# Side-chain swaps in a minibinder against a YopX protein domain-containing protein

Target sequence (possibly a single domain of the protein): MNTTWRVWDGWQMYYWHDEDLSLELKGDNWTLWRDGCRVIVAESGDPNTVLMWGTGVQDEEGKTIYPADEVEYSERNLDQAFGGDGPAWIRKKKVIYLDSLDRHNVPNGIVRKLKVLGNTYEKGSAAE

Starting minibinder, 63 residues: QSMKAKIKELVAIREALLEEYPDPKYAKKIEEIMEKEGKRILGDVKVKVHIYKDNEFTIKLKK

This is the structural model for those sequences.
Amino acid sequence: MNTTWRVWDGWQMYYWHDEDLSLELKGDNWTLWRDGCRVIVAESGDPNTVLMWGTGVQDEEGKTIYPADEVEYSERNLDQAFGGDGPAWIRKKKVIYLDSLDRHNVPNGIVRKLKVLGNTYEKGSAAE
Amino acid sequence: QSMKAKIKELVAIREALLEEYPDPKYAKKIEEIMEKEGKRILGDVKVKVHIYKDNEFTIKLKK
């Protein structure tokens, strides 16, 4: 399992696999560095910045799912499976979050076609 | 296992090592052990773990 992360700095997203970045953790605080120029890109004291840990779950295309991602999926309609009316699969969308115990809400029932559509930070930025 | 739990585990390991080996001459060996434990607990991300004076403990995650 990979420990993955991404950081929103208020206008741009940075990922753990981007070049020349280091994430520094010290107690409850964090700092994202651009190592080559020794510059702080973002840090925990700034209310406009957000550190997101990967959920450890990937969508069907292999993209790691993070908090604030919007995902689309189809869920088995159990009412229909047991004799009810309606379609066999129900298309749903959900915004992913972590609760206070760092548990994620990624769909885990009988689901298929799980796909990351985007995230609330980048969508808000692009809309302007 | 949550990221907070993983960090707490690393802190606990460091504290145990400092209790067992309080002499500063062991500091480099403790750092080597902490880097190995960091890779075990945090996975494929390259990890550098620093032990600083005054019990300061910093984890650096890098590709």

Every structure here, and every gain, loss or lack of change, was estimated by computation rather than measured.

## Round 1: I59->L

With I59->L, the design ranked about level with the parent sequence, here the starting design. Position 59, on the binder's second strand, kept its backbone hydrogen bond to target L25, and leucine added side-chain contact with that residue. Both isomers are hydrophobic, and the extra contact brought no evident benefit. I59 was retained.

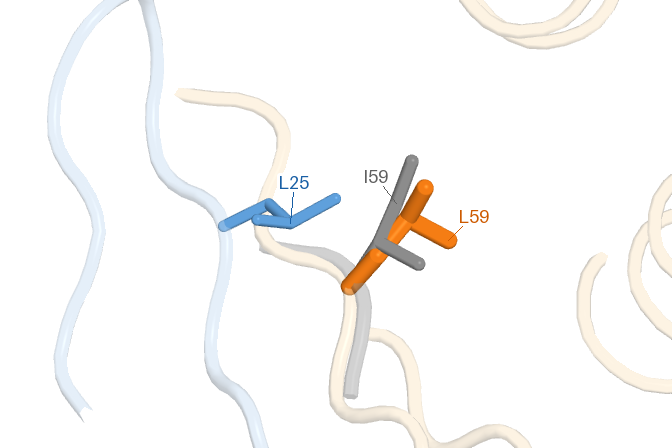
I59->L beside target L25, with the old side chain in gray, the new one in orange and target residues in blue. Each close-up shows one of several predicted models, with close polar atoms joined by dashes; only those that persist from model to model count as bonds in the text.

## Round 2: K62->E

The K62->E variant was predicted to bind worse and was dropped. Near the end of the binder's second strand, K62 had formed a salt bridge with target D35. Glutamate touched target S22 but placed a negative charge near D35, a plausible cost. Binder L42 also lost its backbone-to-backbone hydrogen bond with target T3, so the effect may not have been purely local.

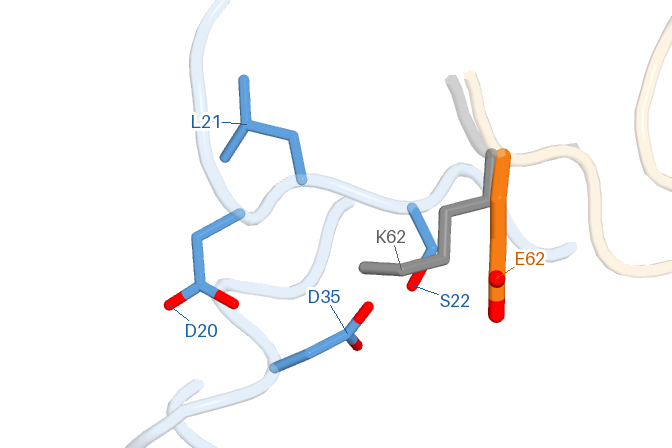
K62->E with target D20, L21, S22 and D35.

## Round 3: D23->L and T58->S

Together, D23->L and T58->S were predicted to stabilize the complex greatly. Binder loop position 23 had no lasting contact with the target before or after. On the second strand, T58 had rested against target E24, and the smaller serine kept that contact while adding a hydrogen bond, a natural role for a hydroxyl beside a carboxylate. Elsewhere, binder S2 gained a hydrogen bond to target D102, binder K4 met target W53, and binder I7 met target L25.

Neither swap could be credited alone, and both entered the parent sequence.

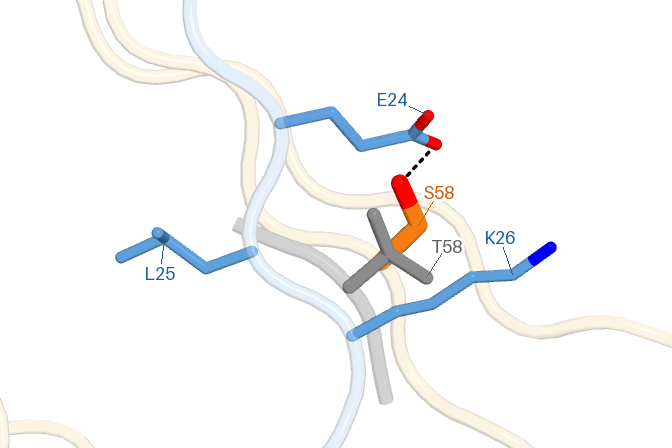
T58->S with target E24, L25 and K26.

## Round 4: D44->N and I59->L

Combining D44->N with I59->L gave a design expected to be a weaker binder. In a binder loop, D44 had only grazed target M1, T3 and W16, whereas asparagine settled against target N2. Binder L59 kept the backbone bond to target L25. However, the hydrogen bond from binder S2 to target D102 disappeared, as did the contact of binder K4 with target W53. These losses may have contributed, though the local contacts did not explain them. Neither swap was kept.

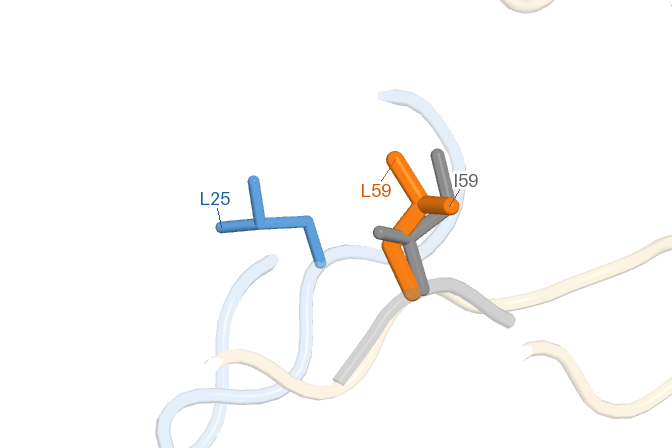
I59->L with target L25.

## Round 5: E56->T and K62->E

The pair E56->T and K62->E left predicted binding essentially unchanged. Both swaps removed salt bridges from the binder's second strand: T56 scarcely reached target K26, and E62 lay against target S22, close to the like charge of target D35. Binder S2 and K4 again lost their links to target D102 and W53, respectively.

The neutral result suggested that neither salt bridge was indispensable, and that the penalty for K62->E in round 2 depended on context. The parent sequence stood.

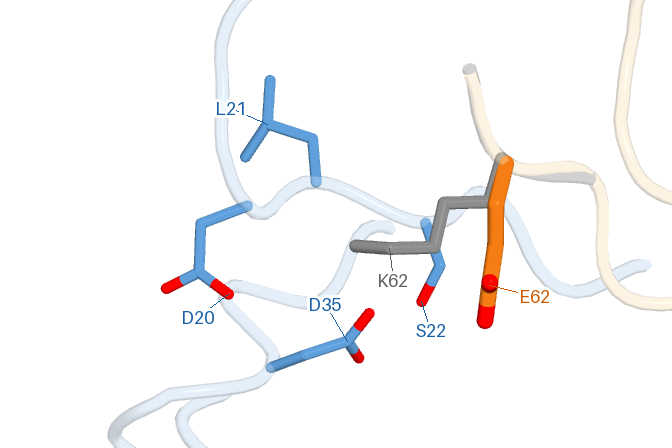
K62->E with target D20, L21, S22 and D35.

## Round 6: Q1->G and I59->N

The design carrying Q1->G and I59->N ranked far worse, and its placement on the target could not be modelled reliably. Binder Q1 had made no persistent target contact, while I59 had paired through its backbone with target L25. Asparagine is polar and favors strands less than isoleucine does, so it may have undermined that pairing, although the glycine's role was not separated. Both swaps were discarded.

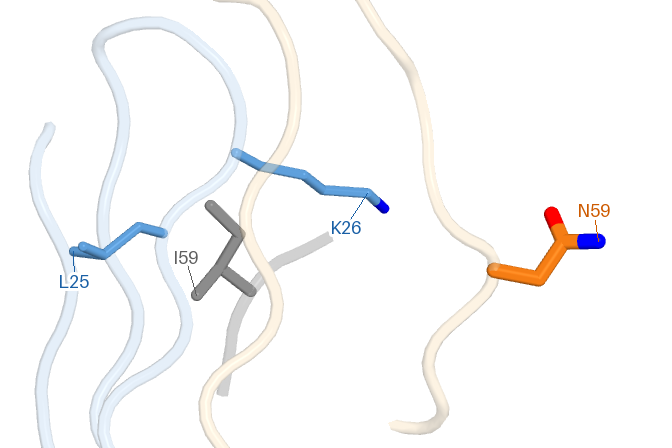
I59->N, with the variant laid onto the earlier design's pose, beside target L25 and K26.

## Round 7: Y26->D and H50->Y

Y26->D and H50->Y were predicted to destabilize the complex severely. Neither binder position, 26 in a loop or 50 on the first strand, held a stable target contact in either design. Binder Y52 gained a hydrogen bond to target E24 and binder K60 reached target S22 and W33, while binder K4 left target W53. These changes did not explain so large a decline, which may have arisen within the binder's own fold. The parent sequence was unchanged.

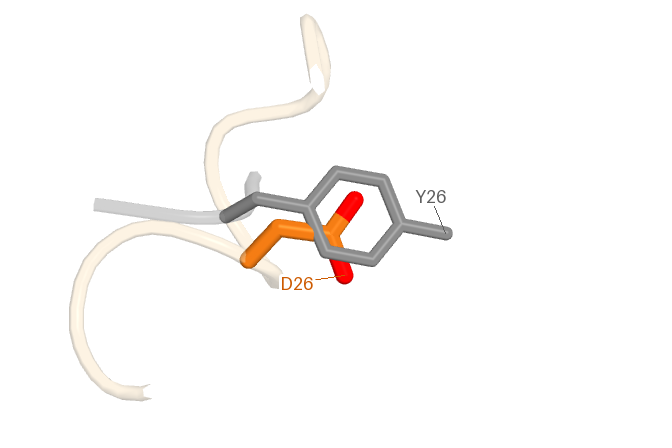
Y26->D, with the old binder laid onto the new pose and no target residue close enough to be drawn.

## Round 8: S2->G and F57->P

A much weaker binder was expected from S2->G with F57->P, and no trustworthy bound arrangement emerged. Glycine removed the binder hydroxyl that had bonded to target D102. Binder F57 had only brushed target L25 and K26, but it lay within the strand that paired with the target. Proline lacks a backbone NH and fits strands poorly, so it could have distorted this one. The pair was rejected without either effect being isolated.

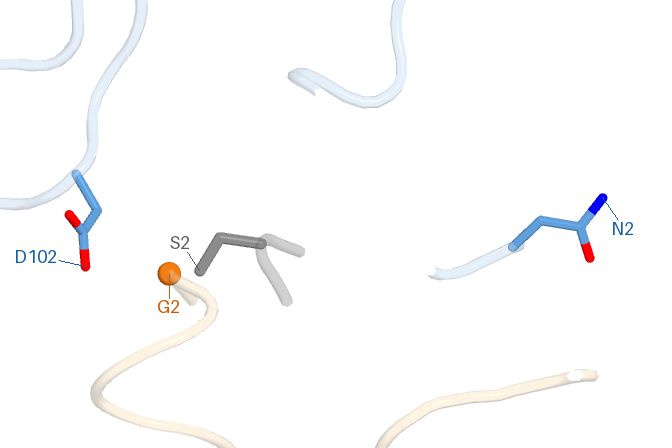
S2->G with target N2 and D102.

## Round 9: M3->I

The single swap M3->I was predicted to bind better. At the start of the binder's first helix, methionine had lain against target T3 and W53. Isoleucine preserved both contacts and added target G54. Binder K4 also gained a salt bridge with target D102, and binder K62 touched target S22. The compact, branched side chain probably seated this end of the helix more closely than flexible methionine had. I3 joined the parent sequence.

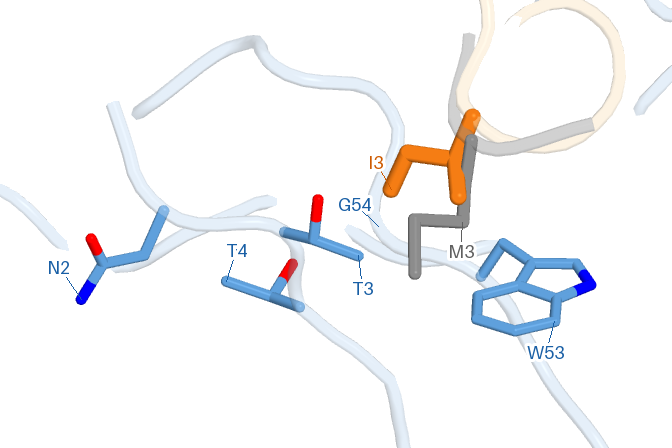
M3->I with target N2, T3, T4, W53 and G54.

## Round 10: F57->Y and K60->M

With F57->Y and K60->M on its second strand, the design ranked far worse. Tyrosine skimmed target L25, K26 and G27 just as phenylalanine had, and methionine took over lysine's contact with target E24. Binder L61 gained contact with target L23, but binder K4 lost both target W53 and D102.

Removing a positive charge beside target E24 may have hurt, as might adding a hydroxyl at binder position 57. The nearly unchanged local contacts could not settle this, and neither swap was adopted.

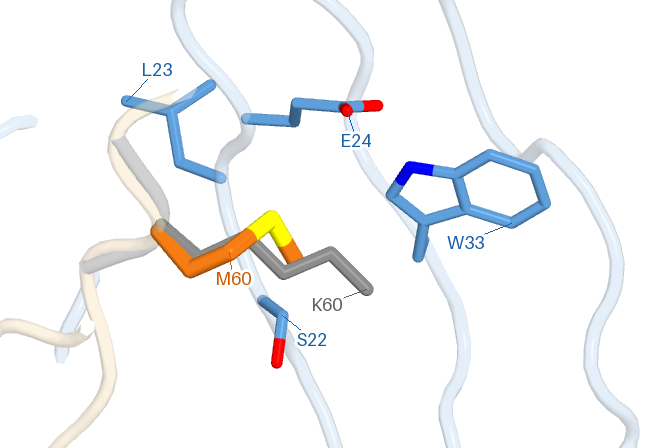
K60->M with target S22, L23, E24 and W33.

## Round 11: D44->Y and F57->E

D44->Y together with F57->E was predicted to bind far worse, leaving the position of the binder uncertain. Both original residues had been marginal at the interface, D44 near target N2 and F57 near target L25, K26 and G27. Tyrosine may have crowded the binder loop, or glutamate may have removed hydrophobic support from the strand. The parent sequence kept both residues.

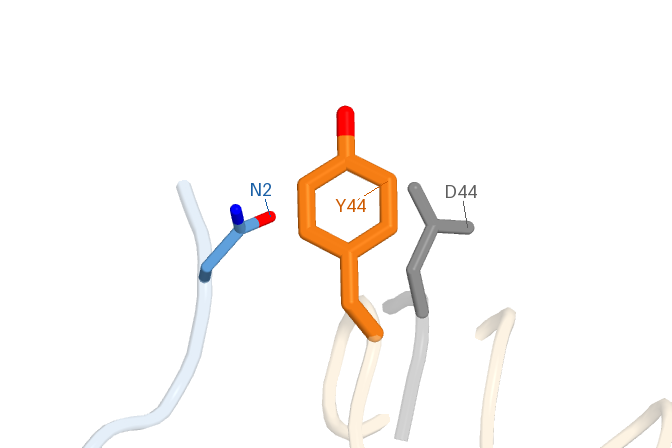
D44->Y with target N2.

## Round 12: I7->N and F57->V

The swaps I7->N and F57->V were predicted to destabilize the complex sharply, and again no dependable complex was obtained. From the binder's first helix, I7 had nestled against target L25 and W53, a hydrophobic surface ill suited to a polar amide. Valine suits strands but lacks the ring of binder F57, which had made only glancing target contacts. Either change could have been responsible, and both were set aside.

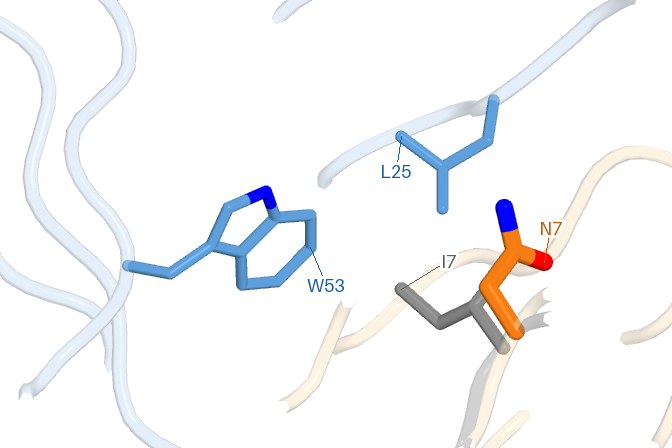
I7->N, with the variant laid onto the earlier design's pose, beside target L25 and W53.

## Round 13: F57->I and K62->N

Pairing F57->I with K62->N produced a design expected to be a far weaker binder, with no credible docked structure. Binder K62 had touched target S22 and formed the salt bridge with target D35, but round 5 had tolerated the loss of that bridge. Suspicion therefore fell on binder F57, whose every replacement had accompanied a large decline, though always alongside another swap. Given its slight target contact, its ring may have supported the binder's fold. Neither swap was carried forward.

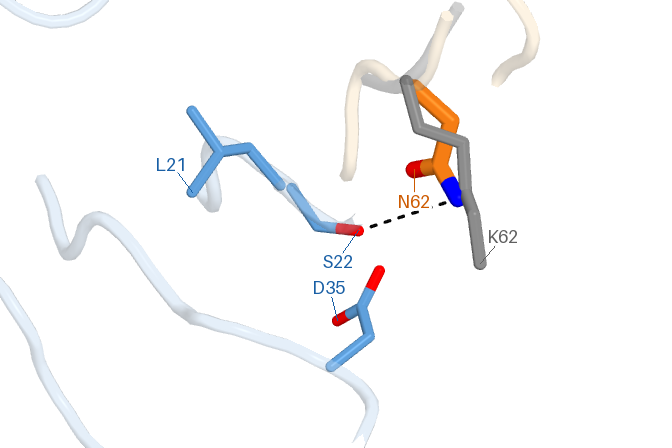
K62->N with target L21, S22 and D35.

## Round 14: D44->N and Y52->N

The variant with D44->N and Y52->N ranked better. Binder D44 had just grazed target N2, whereas asparagine lay against target N2 and T3 and hydrogen-bonded to the T3 backbone. Unlike a carboxylate, its amide can donate such a bond. On the binder's first strand, position 52 gave up its contact with target K26, and binder K62 left target S22.

D44->N had been part of a poorer design in round 4, where that hydrogen bond was absent, so any benefit seemed to depend on its surroundings. Both swaps entered the parent sequence.

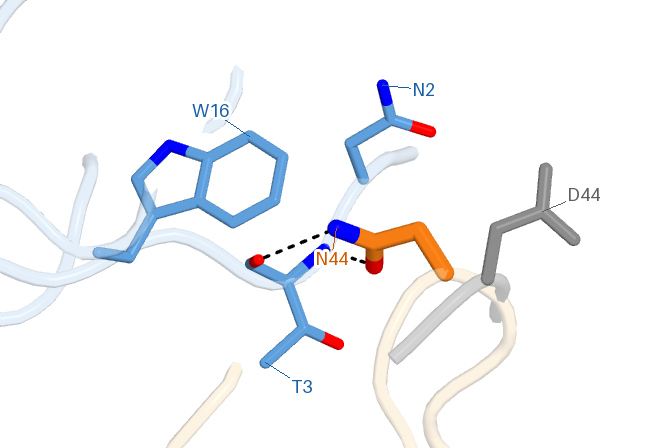
D44->N with target N2, T3 and W16.

## Round 15: L42->Q

On its own, L42->Q was predicted to bind far worse, and the binder no longer had a well-defined place on the target. In the binder's second helix, L42 had both pressed against target T3 and hydrogen-bonded to it through the backbone. Glutamine has the same backbone groups, so the likely cause was the loss of a hydrophobic side chain that held this segment in position. L42 stayed.

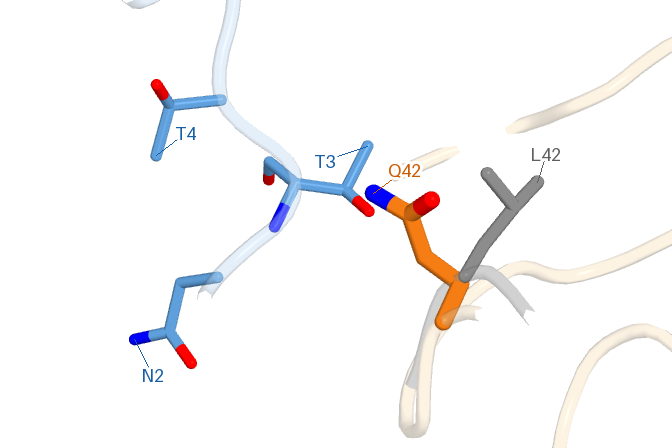
L42->Q, with the variant laid onto the earlier design's pose, beside target N2, T3 and T4.

## Round 16: K4->E and K8->P

Two swaps in the binder's first helix, K4->E and K8->P, gave a design that ranked worse. K4 had contacted target W53 and formed a salt bridge with target D102, while glutamate only brushed target G27. Binder position 8 remained without firm target contact.

The binder shifted, moving its I3 from target T3, W53 and G54 to target L25 and D28, and bringing its K6 against target W53. Charge reversal and helix disruption by proline were both plausible causes. The parent sequence was retained.

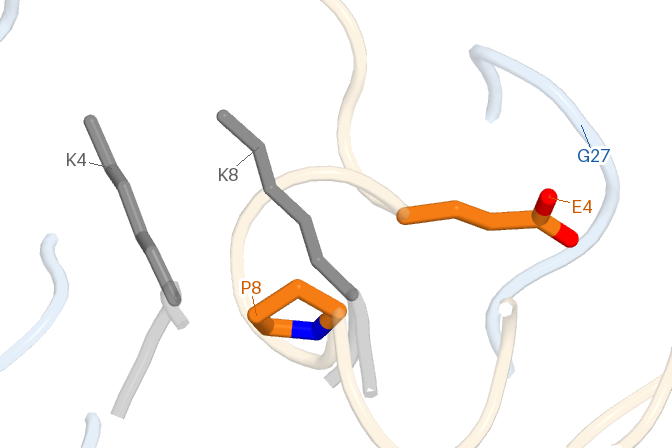
K4->E and K8->P, with the old binder laid onto the new pose, beside target G27.

## Round 17: K6->W and I59->V

K6->W with I59->V was predicted to destabilize the complex. Binder K6 had hardly reached target M1, whereas tryptophan spread across target M1, T3, L25 and W53. Binder V59 kept the backbone bond to target L25, and binder E56 gained a salt bridge with target K26.

However, binder I3 exchanged target T3 and G54 for target L98, and binder K4 lost some contact with target D102. The bulky ring may have displaced its neighbors, though the smaller valine could also have contributed. Neither was kept.

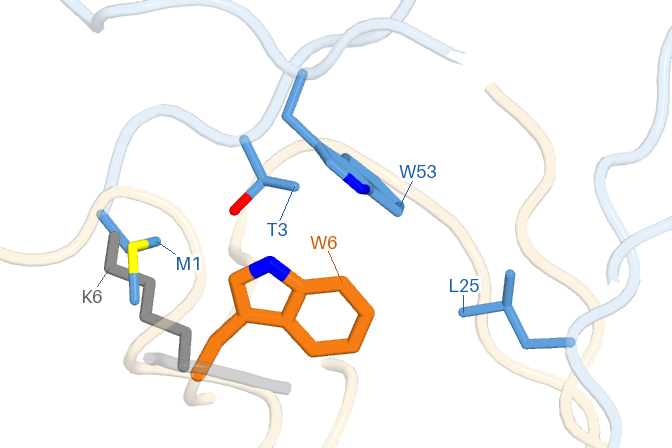
K6->W with target M1, T3, L25 and W53.

## Round 18: I3->A and K62->R

With I3->A and K62->R, predicted binding stayed about the same. Binder A3 still touched target T3 and W53, lost target T4, and formed a backbone hydrogen bond with target G54. Binder R62 lay against target S22 without the salt bridge to target D35. Binder S2 gained contacts with target T55, L98 and D102, while binder K4 lost target D102 and binder K63 lost target W16. Gains and losses appeared to balance, and the parent sequence stood.

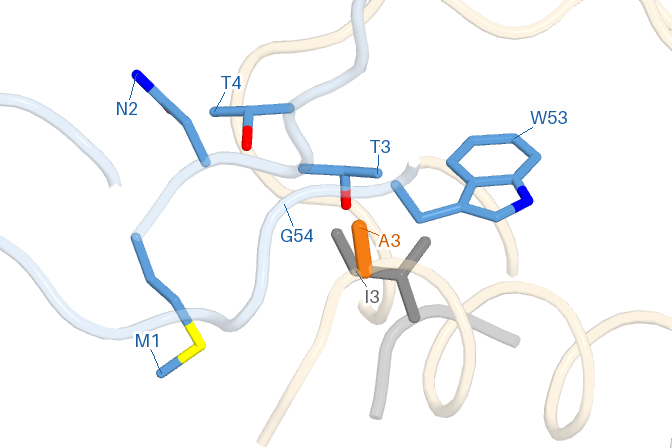
I3->A with target M1, N2, T3, T4, W53 and G54.

## The final design and what the target favors

The best design came from round 14 and carried M3->I, D23->L, D44->N, Y52->N and T58->S. It ranked far better than the starting design, and its interface was predicted with confidence.

Final sequence: QSIKAKIKELVAIREALLEEYPLPKYAKKIEEIMEKEGKRILGNVKVKVHINKDNEFSIKLKK

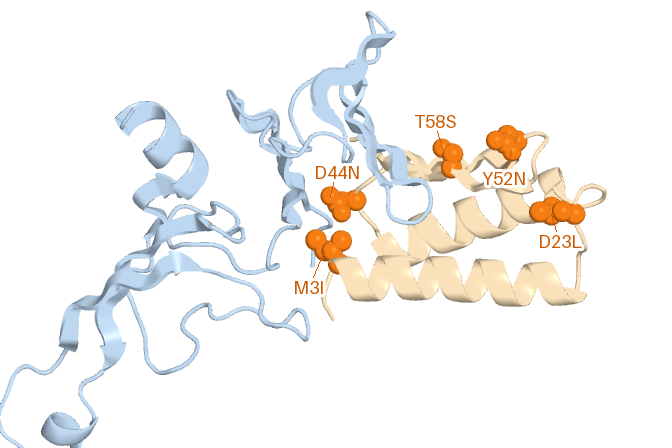
The whole final complex, with the target in pale blue, the binder in pale orange and side chains that differ from the start as orange spheres.

The predictions favored a binder strand paired with the target's, through backbone bonds from binder I59 to target L25 and from binder L61 to target L23. Position 59 suited a branched hydrophobic residue, with no replacement improving on isoleucine. Beside target E24, the preferred designs had the small hydroxyl of binder S58 and the positive charge of binder K60. Binder K62 met target D35, although that salt bridge was dispensable, and binder K63 reached target W16 and H17.

Around target W53, the predictions favored aliphatic side chains at binder positions 3, 7 and 61, with binder K4 also reaching target D102. Isoleucine outranked methionine at position 3, and alanine was tolerated alongside K62->R. Target T3 was best served by hydrophobic binder L42 and V45, with an amide at binder position 44 bonding to its backbone.

The clearest change to avoid was a polar replacement for binder L42. Evidence from paired swaps also argued against replacing binder F57, placing polar residues at 7 or 59, introducing proline into the first helix or second strand, adding a bulky ring at 6, or changing Y26 and H50 together. Added contacts alone did not ensure better predicted binding, and residues with little target contact were not necessarily free to change.